A phenylalanine on the N-terminal loop of the target, a bacterial RidA family protein, offered an aromatic ring for a binder to pack against. The site continued through a proline-rich stretch, a glycine-containing turn and a helix bearing several charged side chains. The binder was a 68-residue, three-helix minibinder. All structures and binding outcomes described here were computed, and none was measured.

Target sequence: MPEFPPAFNAPIASAGGWLAVSGQLAMQGGHLIEGGIGPETERVIDNIEQLLESEGARLQHVVKINVYLADLDDYAVMNETMARRFGAHRPARTTIGAQLVRGARVEMEVWAYTGSLG

Starting binder sequence: MLSEEEKREYRERGEALVRELVEKLENGENSRELRRALVMAKWALDEFFEGVDEIDEIVDSIFERLRR

Predicted structure:
Amino acid sequence: MPEFPPAFNAPIASAGGWLAVSGQLAMQGGHLIEGGIGPETERVIDNIEQLLESEGARLQHVVKINVYLADLDDYAVMNETMARRFGAHRPARTTIGAQLVRGARVEMEVWAYTGSLG
Amino acid sequence: MLSEEEKREYRERGEALVRELVEKLENGENSRELRRALVMAKWALDEFFEGVDEIDEIVDSIFERLRR
């Protein structure tokens, strides 16, 4: 494989069947996308999904989600987006308000468990 | 701190690596090692540069294909 220096932190880490996903923002192409909380939540979930897939996992393996909102008035739209993306799967969740880096509206980090993937 | 030329070289190498990894995945080499390398390269580019939208689109596309 060609050598490529890694970023200063890992986007995902694994240990003992667990995956820890770094807090994801609605980043694409090195910048936050526009479009408001709905599209931004979608992109955050897309980014999380890609990281899980790199380890052979899927959204249904997510056990816990921490959601950080810059404006808690965005809760309902964020929640509707998450419900659609996760389908019948219902991970544990914490949602709080916080000042976010880069002026983001939403950030999510997840823990997924893969120990039963046989 | 990297010079502007060093940043350009880093970006070019990163973009080339992403394209190489995507090509291998398109050709059926769907290993965890390749997927991990791809997300790491994408992560690094997104952290340091703006305007890498084409790279993210290519990565989005290959993961959608692999997902079936």

The starting design was the first incumbent, the best design so far. Each variant was built on the incumbent of the moment and compared with it, and its mutations, always in the binder, were kept only if it did better.

With Glu50→Asp and Asp56→Thr, predicted binding came out about equal to the incumbent's. In a binder loop, Asp50 made a hydrogen bond to target His31, where the glutamate had only grazed target Gly29 and Gly30. On helix 3, Thr56 preserved the hydrogen bond to the target's Gly29 backbone but stopped packing against its Gln28. The gain and loss may have cancelled, and the incumbent stayed.

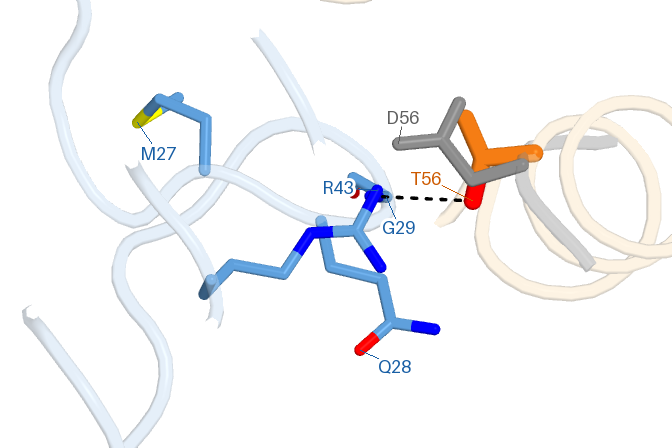
Asp56→Thr near target Gln28, Gly29 and Arg43, with the old side chain in gray, the new one in orange and target residues in blue. Throughout, dashed lines are the polar contacts of just the one model drawn; the text follows the consensus of the predictions, so the two can differ.

Modeling suggested that, upon Gly14→Ser, Leu17→Ala, Leu34→Phe and Arg35→His, the binder lost a great deal of affinity. On helix 2, His35 still lay against target Ser54 but lacked the arginine's hydrogen bond to the backbone of target Glu53. On helix 1, Ser14 packed against target Phe4 and Ala17 brushed it, while binder position 34 had no steady contact either way. The missing bond was a plausible cause, though no mutation was isolated.

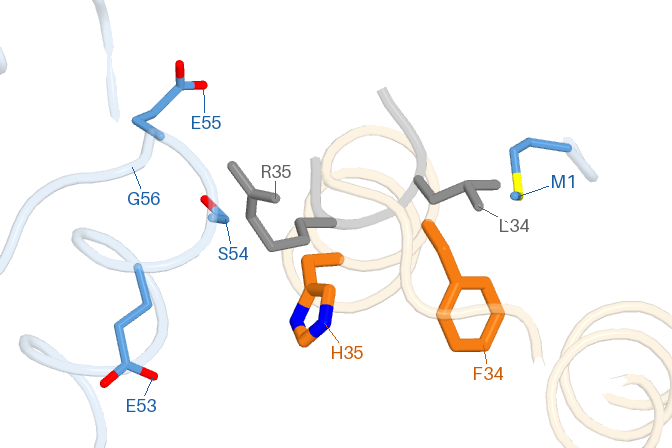
Arg35→His and Leu34→Phe, with target Glu53, Ser54 and Glu55.

Swapped into the incumbent, Arg36→Val did not appreciably alter predicted binding. The valine, on helix 2, still packed against target Glu55 but could not form the arginine's salt bridge. Binder Arg32 took over that pairing, which probably explained the tolerance. The mutation was not kept at this point.

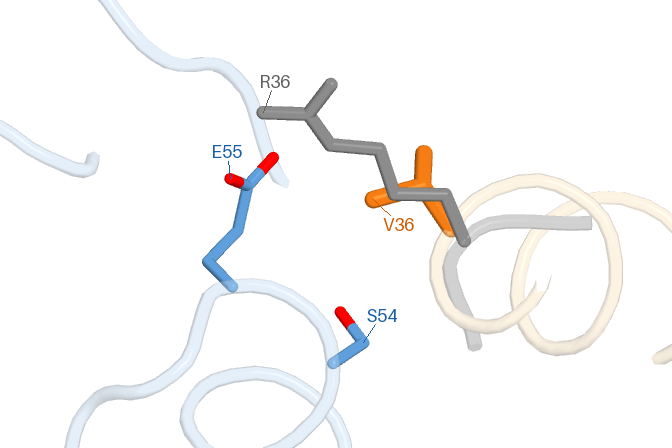
Arg36→Val beside target Ser54 and Glu55.

For Val59→Leu, the direction of predicted binding was sharply downward. The valine on helix 3 had made only glancing contact with target Gln50, and the variant could not be placed on the target with confidence, so there were no new contacts to inspect. A longer side chain may have crowded the interface or disturbed the binder's own helix packing.

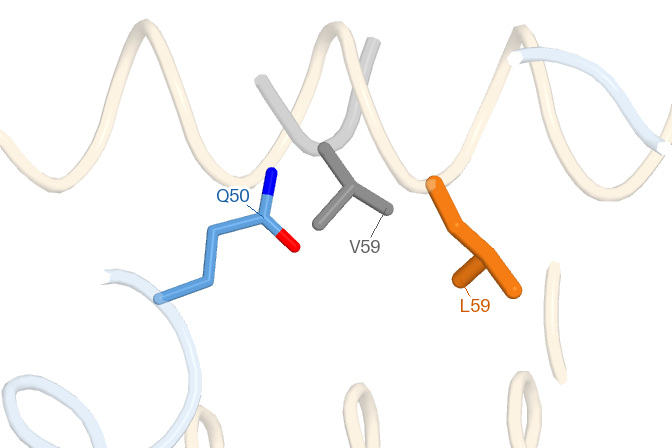
Val59→Leu near target Gln50.

Met40→Asn made predicted binding stronger. Both side chains packed against target Pro11 from helix 2, so the visible differences lay elsewhere: binder Trp43 added packing against target Asn9 and Ser22, and binder Phe48 reached target Ala7. The shorter residue may have given the tryptophan room to settle. This variant became the incumbent.

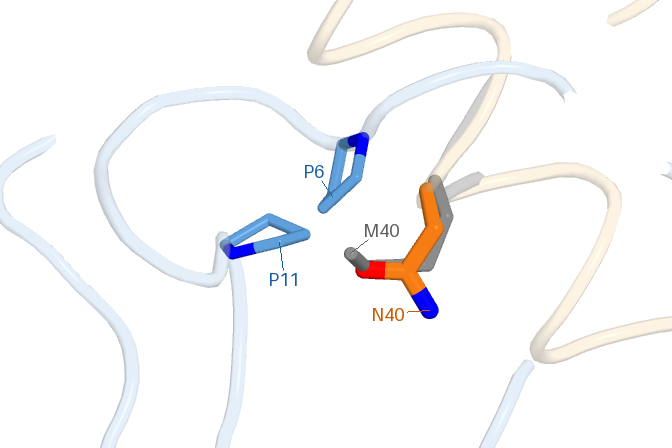
Met40→Asn with target Pro6 and Pro11.

The binder was next modified through Arg36→Val and Asp46→Glu, and its computed affinity rose. Val36 again gave up the salt bridge to target Glu55 while packing against it. On helix 2, Glu46 hydrogen-bonded to the backbone of target Gly29 instead of Gly30 and lay against both glycines, whose lack of side chains leaves the backbone accessible. Binder Asp56 gained a salt bridge to target Arg43, and binder Phe48 lost its contact. Since Val36 alone had been neutral, the longer acid was the likelier contributor, although that earlier test lacked Asn40. Both mutations were carried forward.

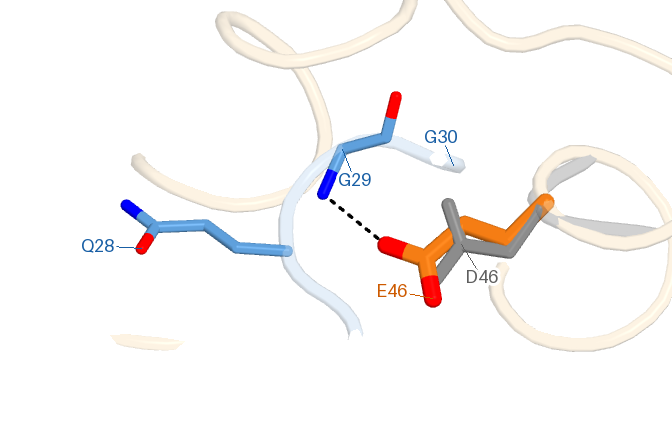
Asp46→Glu beside target Gln28, Gly29 and Gly30.

With Arg13→Tyr, Arg35→Leu, Trp43→Ala and Ala44→Met, predicted binding came out weaker than the incumbent's. The tryptophan on helix 2 had hydrogen-bonded to target Asn9 and spread across Asn9, Ala10, Pro11 and Ser22; alanine reached only the target's Phe8 and Pro11. Binder Leu35 could not reproduce the arginine's bonds to the backbone of target Glu53 and Ser54. Binder Tyr13 and Met44 both packed against target Phe4, but apparently did not make up for these losses.

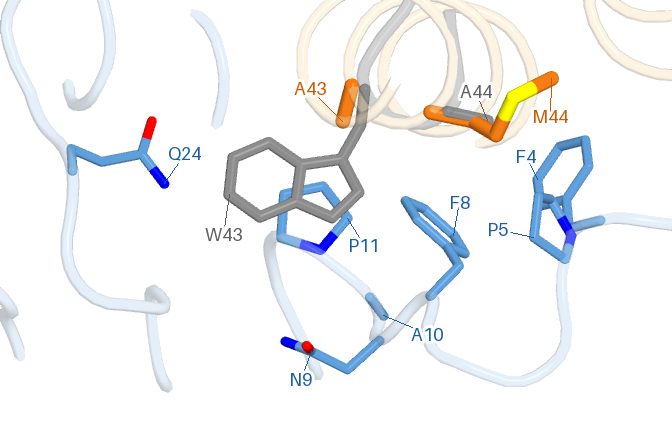
Trp43→Ala and Ala44→Met with target Phe4, Phe8, Asn9, Ala10 and Pro11.

Upon Leu2→Met, Phe48→Ala, Asp56→Ser and Val59→Thr, modeling suggested that the binder gained affinity. On helix 3, Ser56 replaced the salt bridge to target Arg43 with a hydrogen bond and stayed against target Gln28. Thr59, close to valine in shape, still only skimmed target Gln50. Binder positions 2 and 48 had no steady target contact before or after, yet Leu17 and Glu20 on helix 1 now packed against target Met1. The contacts did not single out a cause. All four mutations entered the incumbent.

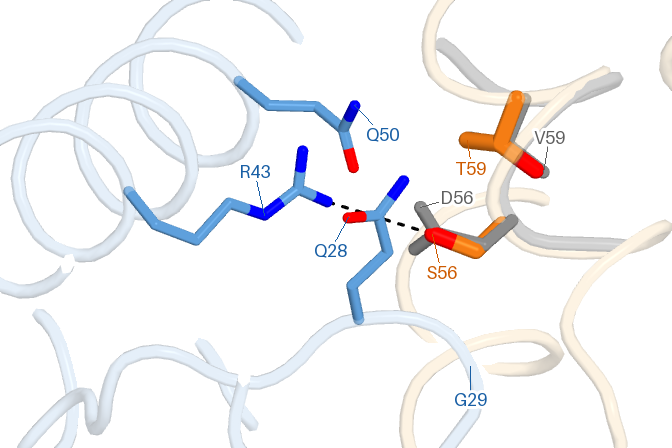
Asp56→Ser and Val59→Thr with target Gln28, Gly29, Arg43 and Gln50.

Introduced together, Tyr10→Arg and Arg32→Ala impaired predicted binding. The tyrosine on helix 1 had packed against target Phe4 and Pro5 and hydrogen-bonded to the Pro5 backbone, whereas arginine made only light contact. An aromatic ring seemed the better match for those nonpolar rings. Binder Ala32 also removed the salt bridge to target Glu55, which Val36 could not replace, so either mutation might have been responsible.

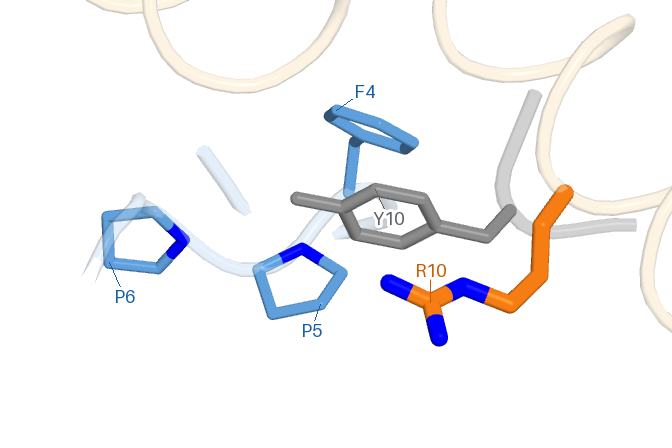
Tyr10→Arg beside target Phe4, Pro5 and Pro6.

For Glu20→Asp, Arg35→Lys, Ala44→Arg and Thr59→Ser, the computed direction was steeply downward. Binder Ala44 had fitted against target Phe4 and Ala7, but the long, charged arginine found no steady contact. Binder Lys35 retained a positive charge without the backbone hydrogen bonds, and the shorter Asp20 no longer reached target Met1. Binder Ser59 gained a hydrogen bond to target Gln50, evidently too little to offset the rest.

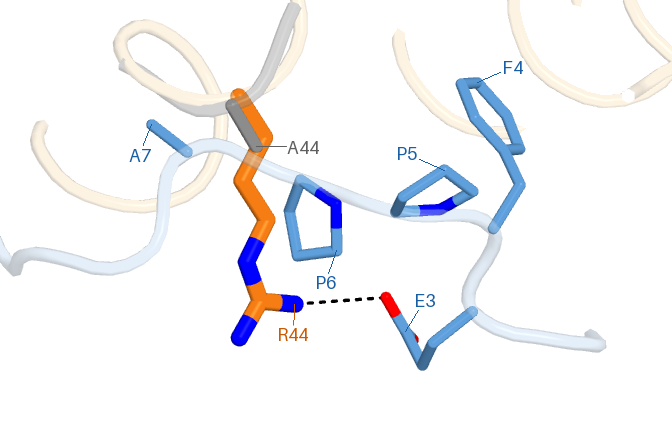
Ala44→Arg near target Phe4, Pro5, Pro6 and Ala7.

Glu20→Gln with Arg67→Glu made predicted binding weaker. Near the end of helix 3, the arginine had formed salt bridges with target Glu49 and Glu53, and the glutamate put a negative charge beside those same acids. Turning attraction into repulsion was the most natural explanation, though binder Gln20 also lost the packing against target Met1.

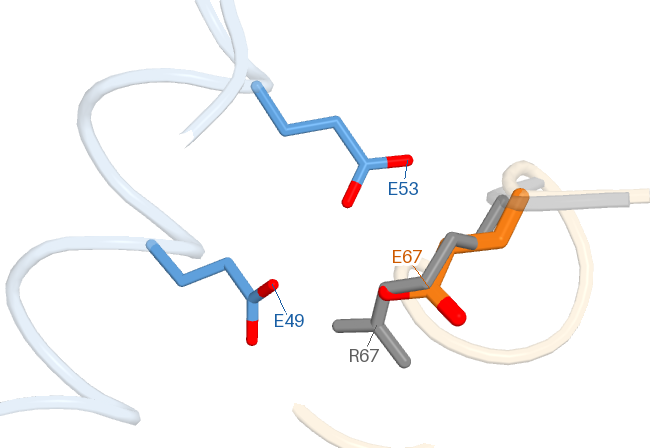
Arg67→Glu facing target Glu49 and Glu53.

When the binder was modified through Leu17→Asp and Ala41→Ser, its modeled affinity fell. The leucine on helix 1 had packed against target Met1 and Phe4, and the alanine on helix 2 had lightly touched Phe4. Neither replacement held a steady contact, and binder Glu20 and Ala44 lost their packing too. Polar groups probably suited this hydrophobic patch poorly.

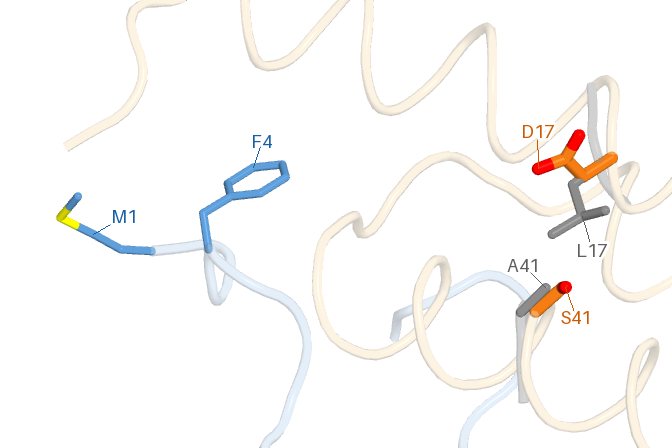
Leu17→Asp and Ala41→Ser with target Met1 and Phe4.

With Arg35→Gln alone, predicted binding came out weaker than the incumbent's. Glutamine packed against target Ser54 but made no hydrogen bonds to the backbone of target Glu53 and Ser54, and binder Arg32 lost its salt bridge to target Glu55. Histidine, leucine and lysine had also lacked backbone bonding here. Arginine's long reach and multiple donors seemed well matched to the carbonyls exposed at the end of the target's helix.

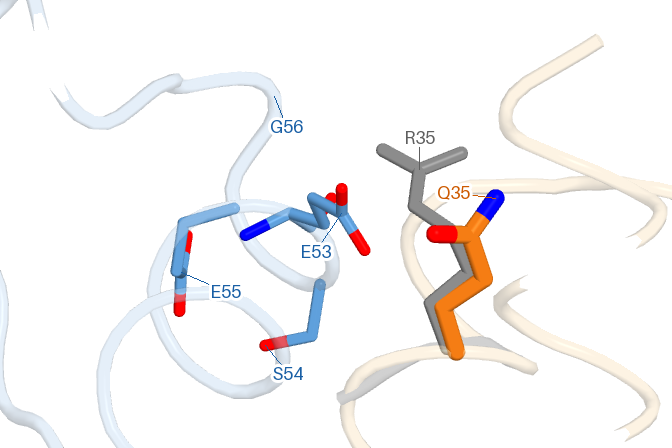
Arg35→Gln with target Glu53, Ser54, Glu55 and Gly56.

Modeling suggested that, upon Asn40→Phe and Glu50→Lys, the binder lost much of its affinity. Phe40 made no steady contact where the asparagine had grazed target Pro11, and Lys50 loosened the binder loop's packing against target Gly30. Farther off, binder Leu17 came away from target Met1 and Phe4, and binder Tyr10 lost its hydrogen bond. Added bulk or the charge reversal may have shifted the pose, but the two could not be separated.

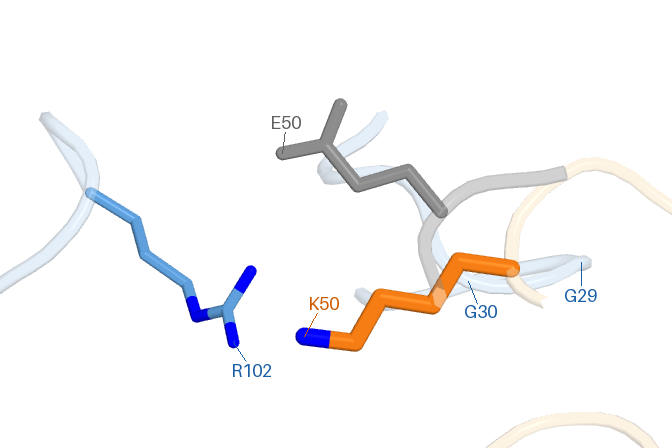
Glu50→Lys with target Gly29, Gly30 and Arg102.

Swapped into the incumbent, Val36→Arg, Ala41→Glu, Lys42→Pro and Leu45→Lys severely impaired predicted binding. No reliable bound arrangement emerged, so any explanation rested on the old contacts. Binder Ala41 and Leu45 had faced target Phe4, an unlikely partner for charges. Proline could not make Lys42's hydrogen bond to target Gln50 and risked kinking helix 2. Arg36 was the least suspect, having served as well as valine earlier.

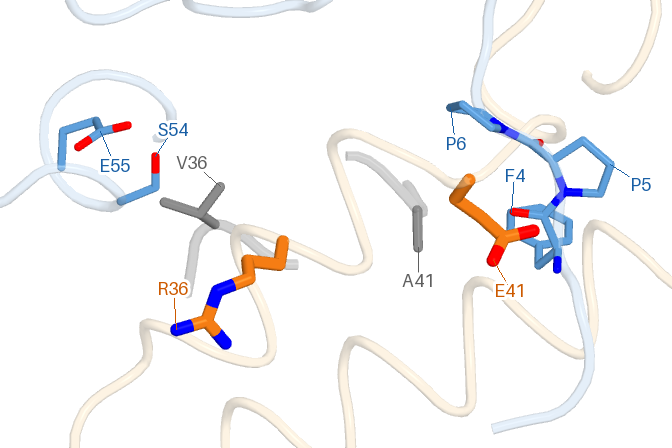
Val36→Arg and Ala41→Glu laid onto the earlier design's pose, with target Phe4, Pro5, Ser54 and Glu55.

For Leu17→Phe, predicted binding showed no clear movement in either direction. The ring kept helix 1 against target Phe4 and exchanged target Met1 for Pro2, while binder Tyr10 lost its hydrogen bond and binder Glu20 and Ala44 lost some packing. The position appeared to accept either large hydrophobic residue, and leucine stayed.

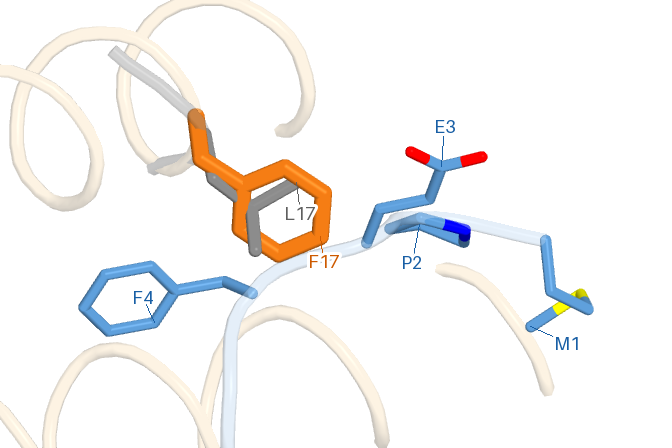
Leu17→Phe with target Met1, Pro2 and Phe4.

Arg32→Pro, Val36→Arg, Val39→Ala and Ser56→Glu made predicted binding far weaker. Binder Pro32 gave up the salt bridge to target Glu55, although Arg36 restored one. On helix 2, Ala39 only brushed target Leu51 and Ser54, where valine had packed, and binder Arg35 lost its bond to the Ser54 backbone. Binder Glu56 gained a salt bridge to target Arg43 and a hydrogen bond to the target's Gly29 backbone. Lost packing or a proline-distorted helix may have outweighed those polar gains.

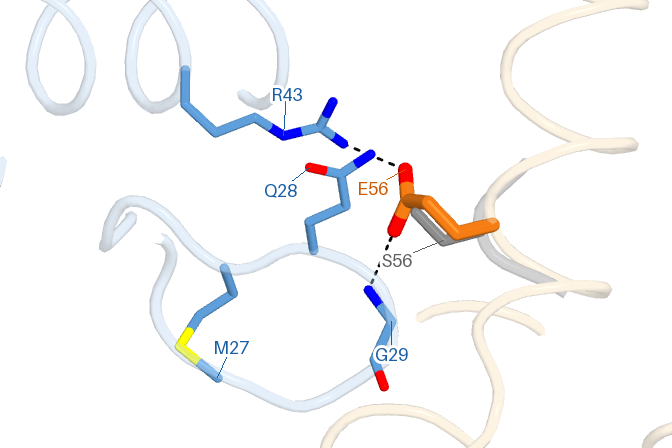
Ser56→Glu with target Gln28, Gly29 and Arg43.

The best design overall was the incumbent carrying Leu2→Met, Arg36→Val, Met40→Asn, Asp46→Glu, Phe48→Ala, Asp56→Ser and Val59→Thr. It was predicted to bind far better than the starting design, and its interface was modeled with confidence.

Final binder sequence: MMSEEEKREYRERGEALVRELVEKLENGENSRELRVALVNAKWALEEAFEGVDEISEITDSIFERLRR

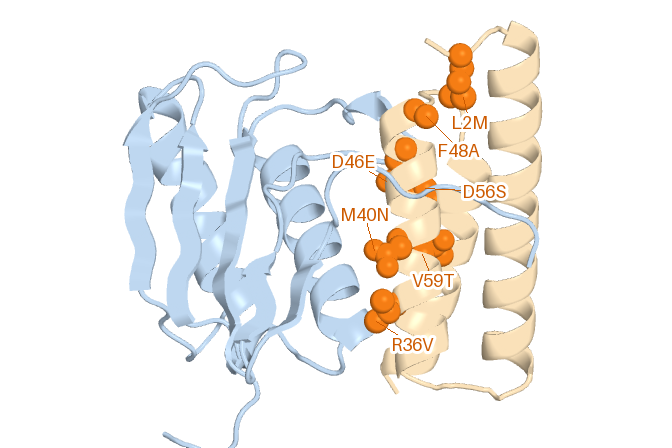
The whole final complex, with the target in pale blue, the binder in pale orange and side chains that differ from the start as orange spheres.

Against this target, the predictions favored a largely nonpolar surround for its Phe4: an aromatic residue at binder position 10, leucine or phenylalanine at 17, alanines at 41 and 44, and leucine at 45. They favored binder Trp43 across the target's Asn9 to Pro11, with a compact asparagine at binder position 40. At the target's glycine turn, the preferred design used binder Glu46 and the backbone of Val52 to hydrogen-bond to Gly29, with a small polar residue at binder position 56.

Along the target's helix, the clearest computed preference was for binder Arg35 against the backbone of Glu53 and Ser54. The favored design also paired binder Arg32 with target Glu55, binder Arg67 with target Glu49 and Glu53, and binder Asp60 with target Arg43, while binder Val39 and Phe63 supplied packing. The predictions disfavored replacing Arg35 or putting leucine at binder position 59. Less certainly, because these mutations came in groups, they disfavored charges against the target's Phe4, an acid facing its glutamates, bulk at binder position 40, lysine at 50, removal of the tryptophan, and prolines in helix 2.